Interviewer: What surface does this minibinder cover on its target, a Corynebacterium lipoprotein?

The target sequence is: MLKKRLAVIIPLTALTLASCSTENALESHLSSADQSSHQSLNLRSIYGDEWVEFAIVCPYAPKDTVEAELQLEDTPVPRFGFDETQSILVLKSTSSNTEWISFKRTHIVDLCPVLSDYDISFRPTDSTLDFVFNLKNNVWEPTN

The starting binder is: EEEEEEESEEERRRRFREDMWEWIERLRRIIRDRYPEYYGELEEIISGDVDPEDLSDEELEELLEKVRRLLIEAEREARKQ

Designer: It covers mostly loops, where the target presents aromatic Y60 and F80, nonpolar L115, and charged residues including E84 and D117. The binder, 81 residues long, meets them with helices 1 and 3. Nothing here is measured: the structures and all effects on binding are a model's predictions.

Interviewer: The first design is R26H+G48P. Binder R26, in helix 1, forms a salt bridge with target E84, while loop residue G48 has no lasting target contact. What happens?

Designer: Predicted binding is essentially unchanged, so the starting design stays. H26 only grazes E84, and binder R68 gains a hydrogen bond to target Y118. The salt bridge may be dispensable.

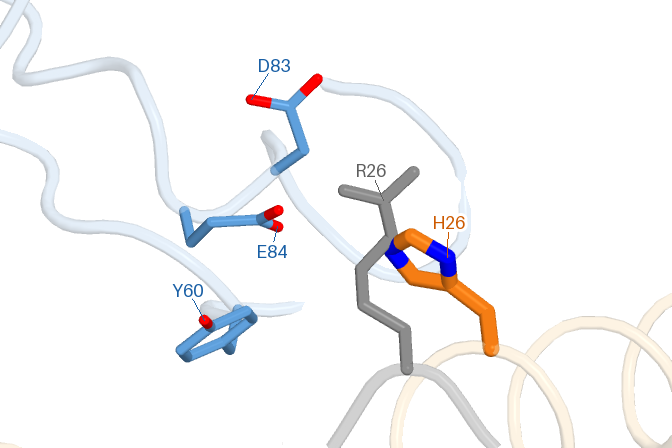
R26H is shown near target Y60, D83 and E84, with the old side chain gray, the new one orange and target residues blue. Only one of the repeated predictions is pictured each time, with dashes for its possible hydrogen bonds; the description keeps to bonds found in a majority of the models.

Interviewer: What about M20A+R26H? Binder M20, also in helix 1, rests against target F80, and R26 pairs with E84.

Designer: This improves predicted binding and becomes the best design so far. A20 still touches F80, and H26 now hydrogen-bonds to E84. Alanine may let the helix settle closer to the ring, though its effect is not isolated.

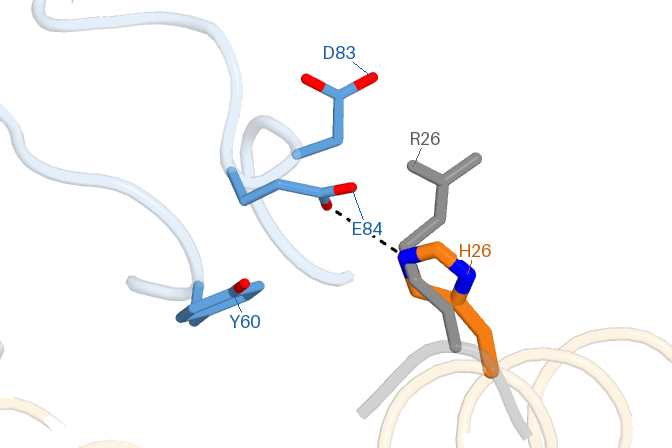
R26H is shown with target Y60, D83 and E84.

Interviewer: On that background comes L64K+E75D, in helix 3. Binder L64 touches target F80, while E75 touches L115 and forms a salt bridge with R105.

Designer: Predicted binding is greatly reduced, and the binder sits differently. K64 leaves F80 and just brushes target T65. D75 keeps the salt bridge but lies against target E84. Losing nonpolar contact and bringing two acids together could both contribute.

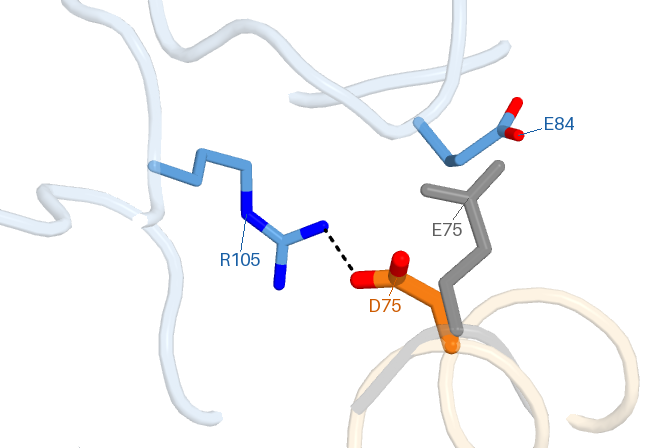
E75D is shown with target E84 and R105, the old binder overlaid on the new pose.

Interviewer: And E1S+I30V? Binder E1 is in a loop without steady target contact, and I30, in helix 1, lies against target E84.

Designer: Predicted binding improves, and both mutations are carried forward. S1 likewise has no stable partner, and V30 only skims target Y60 and E84. These contacts do not explain the gain.

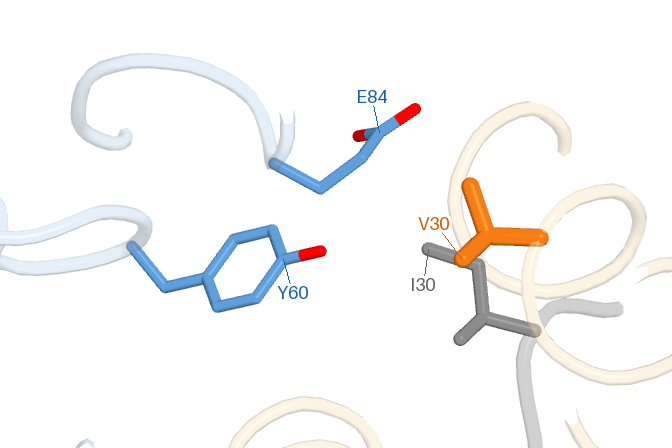
I30V is shown beside target Y60 and E84.

Interviewer: How does R68F+I72H fare? In helix 3, binder R68 lies against target Y60, and I72 against L115.

Designer: There is a large reduction in predicted binding. The model cannot place the binder reliably, so the new contacts are unknown. Plausibly, a rigid ring substitutes poorly for flexible, charged arginine, or polar histidine suits L115 less well.

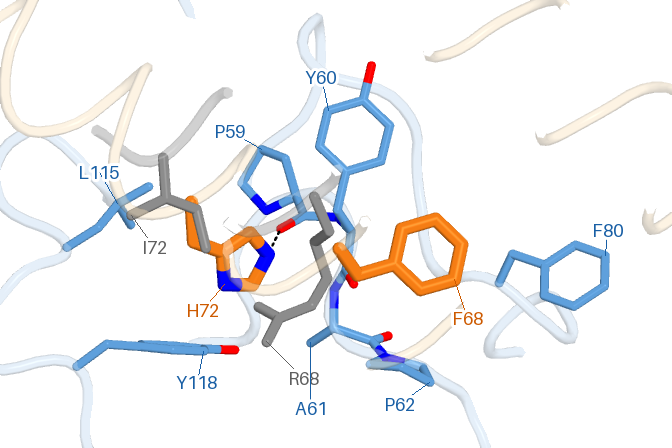
R68F+I72H is shown with target residues including Y60, P62, L115 and Y118.

Interviewer: W23K+V30R changes helix 1. Binder W23 contacts target Y60, F80 and D83, whereas V30 hardly reaches Y60 and E84.

Designer: Predicted binding drops sharply, with no dependable bound arrangement. Lysine probably cannot replace tryptophan's broad face against the aromatic rings, although the larger, charged residue at 30 may share the blame.

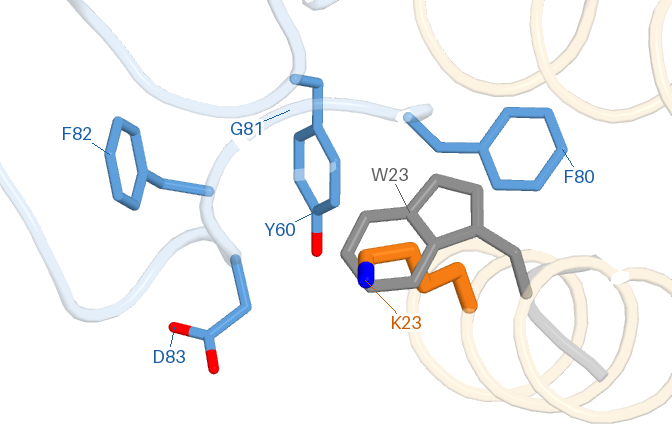
W23K is shown with target Y60, F80, G81, F82 and D83.

Interviewer: What follows from A20E+E75K? Binder A20 touches target F80, and E75 pairs with R105 while resting on L115.

Designer: The pair strongly reduces predicted binding, leaving the binder's placement uncertain. Either charge could be responsible: glutamate would sit beside a nonpolar ring, and lysine would face positive R105.

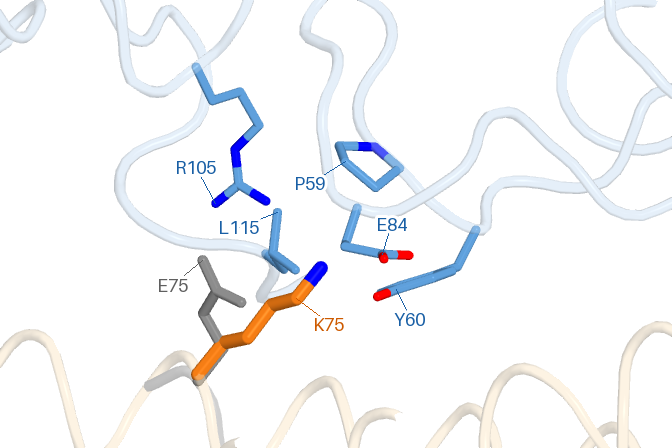
E75K is overlaid on the earlier design's pose, with target residues including E84, R105 and L115.

Interviewer: Take A20V+L71Y. Binder A20 sits against target F80, and L71, in helix 3, against Y60.

Designer: Predicted binding is much reduced. Yet V20 retains F80, Y71 reaches target Y60, E84 and L115, and binder H26 gains a hydrogen bond to Y60. The contacts alone do not explain the loss; perhaps the added bulk keeps the helices from seating well.

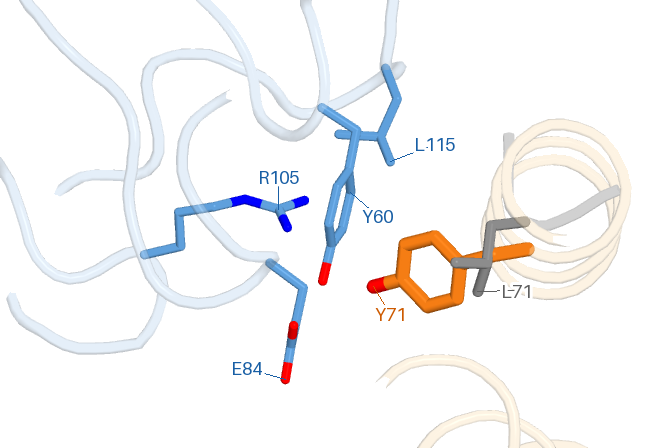
L71Y is shown with target Y60, E84, R105 and L115.

Interviewer: In R68M+L71H, both original binder residues lean on target Y60. What is the result?

Designer: A steep fall in predicted binding. Both replacements still touch Y60, with H71 also hydrogen-bonding to it and contacting target E84, and binder I72 picks up target S116. Removing the charge at 68 or partly burying a polar ring at 71 may outweigh those additions.

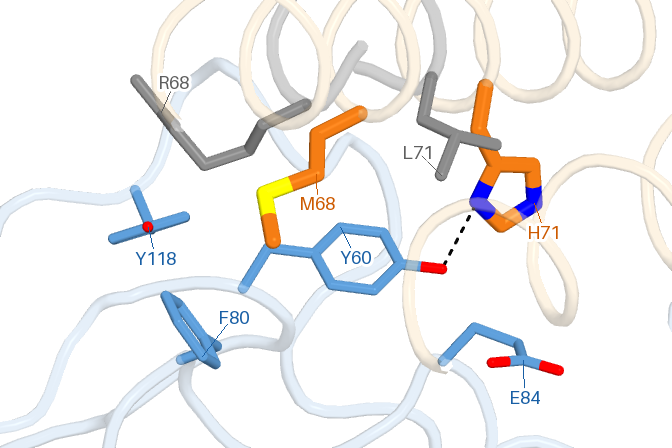
R68M+L71H is shown with target Y60, F80, E84 and Y118.

Interviewer: And L64I+R76L, in helix 3? Binder L64 contacts target F80, while R76 lightly brushes V114, L115 and S116.

Designer: Predicted binding stays about level, so neither mutation is kept. I64 holds on to F80, L76 grazes V114, and binder R79 no longer sits near the like charge of target R105. Isoleucine seems to preserve the nonpolar contact that lysine loses at 64.

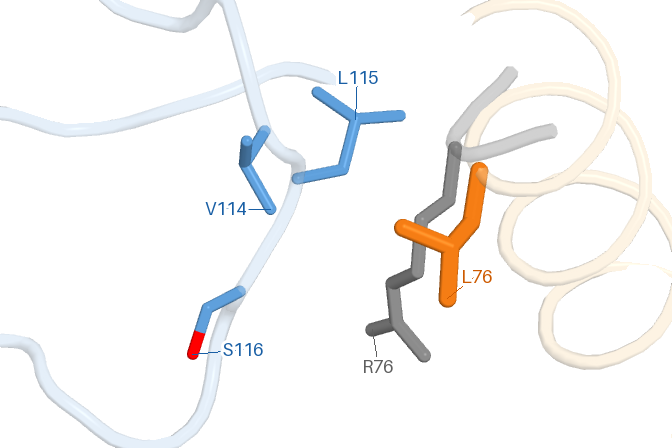
R76L is shown with target V114, L115 and S116.

Interviewer: What does V30I+R68A do? Binder V30 is at the edge of target Y60 and E84, and R68 rests on Y60.

Designer: It reduces predicted binding severely, and no trustworthy pose emerges. Since isoleucine at 30 is compatible with the starting interface, I suspect the loss of arginine's reach and charge, though the two changes are not separated.

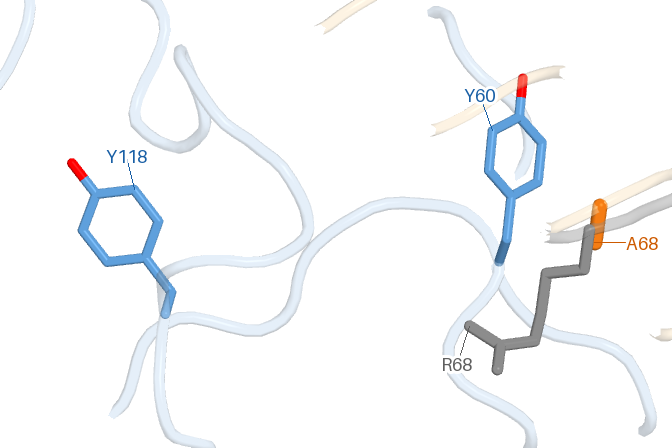
R68A is shown with target Y60 and Y118.

Interviewer: Consider E2S+L71A. Binder E2, in a loop, has no regular target partner, and L71 touches target Y60.

Designer: Predicted binding is improved, making this the best design so far. A71 still meets Y60, while binder R68 gains contact with target P62, and R76 with V114. A small residue at 71 may let helix 3 sit closer, consistent with the losses in the tyrosine and histidine designs. E2S could also contribute.

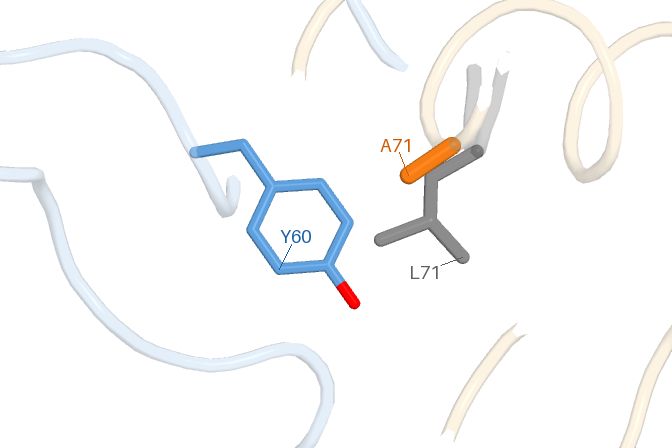
L71A is shown beside target Y60.

Interviewer: From there, what about R34Y+R68I? Binder R34, in helix 1, skims target E84. R68 now touches target Y60 and P62, hydrogen-bonds to the Y60 backbone and forms a salt bridge with D117.

Designer: Predicted binding is heavily reduced. Y34 has no consistent target contact, I68 keeps only the packing against Y60, and binder A71 loses that ring. Isoleucine cannot make arginine's polar interactions, a likely cost that fits every other replacement at 68.

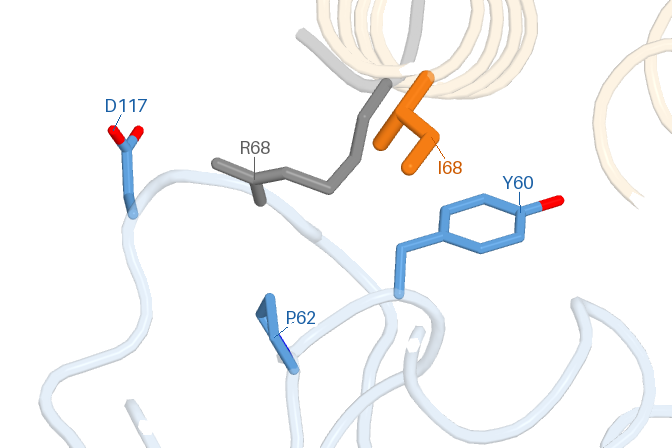
R68I is shown with target Y60, P62 and D117.

Interviewer: How about E4D+W23F? Binder E4 is a loop residue without a settled target contact, and W23 spans target Y60, F80 and D83.

Designer: Here predicted binding is reduced. D4 also lacks a partner, while F23 keeps both aromatic neighbors but loses D83. The smaller ring probably fills the site less completely, while preserving more than lysine can.

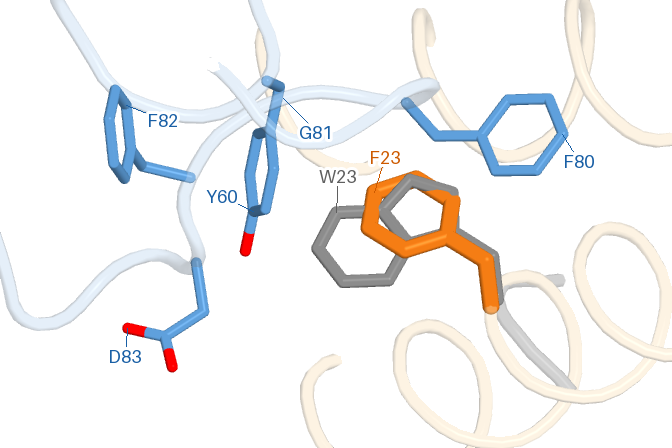
W23F is shown with target Y60, F80, G81, F82 and D83.

Interviewer: F16Y+A20R alters helix 1, where binder F16 lies against target R79 and F80, and A20 against F80.

Designer: The reduction in predicted binding is large. Y16 loses F80 and scarcely reaches target R79, although R20 still contacts F80. The long arginine may displace its aromatic neighbor, or tyrosine's hydroxyl may fit poorly.

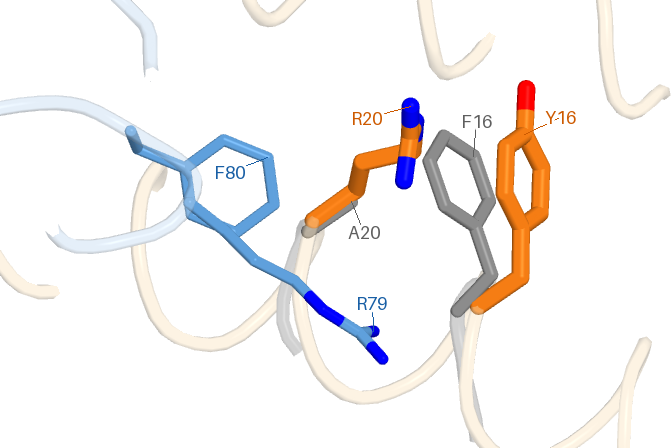
F16Y+A20R is shown with target R79 and F80, the old binder overlaid on the new pose.

Interviewer: And H26L+R79Y? Binder H26 hydrogen-bonds to target E84. The binder's R79, in helix 3, forms salt bridges with target D110 and E141, near positive R105.

Designer: Predicted binding falls substantially. L26 merely brushes E84, while Y79 rests on target P113 and V114 and hydrogen-bonds to E141. Binder D19 gains contact with target F80, and W23 adds contact with G81 and a hydrogen bond to the F80 backbone, but binder R76 loses V114. The additions apparently do not repay the lost salt bridges and E84 hydrogen bond.

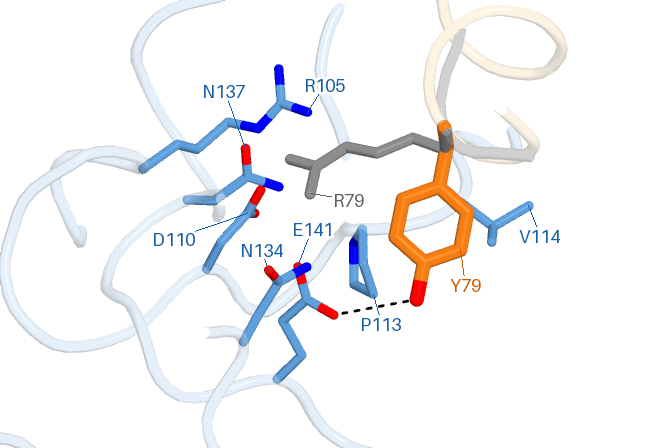
R79Y is shown with target residues including R105, D110, P113, V114 and E141.

Interviewer: Which design is best overall?

Designer: The one carrying E1S+E2S+M20A+R26H+I30V+L71A. Its predicted binding is greatly improved over the start, and its interface is modelled with confidence.

Its sequence is: SSEEEEESEEERRRRFREDAWEWIEHLRRVIRDRYPEYYGELEEIISGDVDPEDLSDEELEELLEKVRRLAIEAEREARKQ

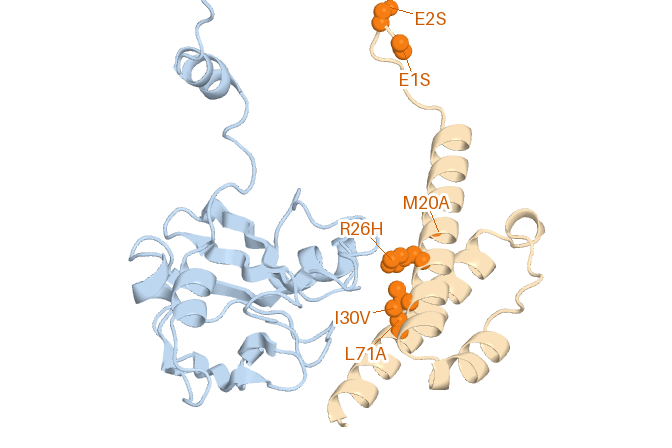
The final complex is shown with the target pale blue, the binder pale orange and side chains that differ from the start as orange spheres.

Interviewer: What does this target want from a binder?

Designer: The predictions favor nonpolar cover for target Y60 and F80. Binder W23 spans both, F16 and an aliphatic residue at 64 meet F80, and L27 and I72 meet Y60. Alanine is favored at 20 and 71, where the helices apparently need to approach those rings closely.

Around that core, they favor matched polar partners: binder R68 with target D117 and the Y60 backbone, E75 with R105, H26 with E84, and binder R79 with D110 and E141.

Because mutations come in pairs, individual preferences remain inferences. Still, the predictions argue against replacing binder R68, shrinking W23, putting charge at 20 or 64, placing rings at 71, or shortening or reversing the charge of E75. They appear to reward close fit and complementary charge more than extra contacts.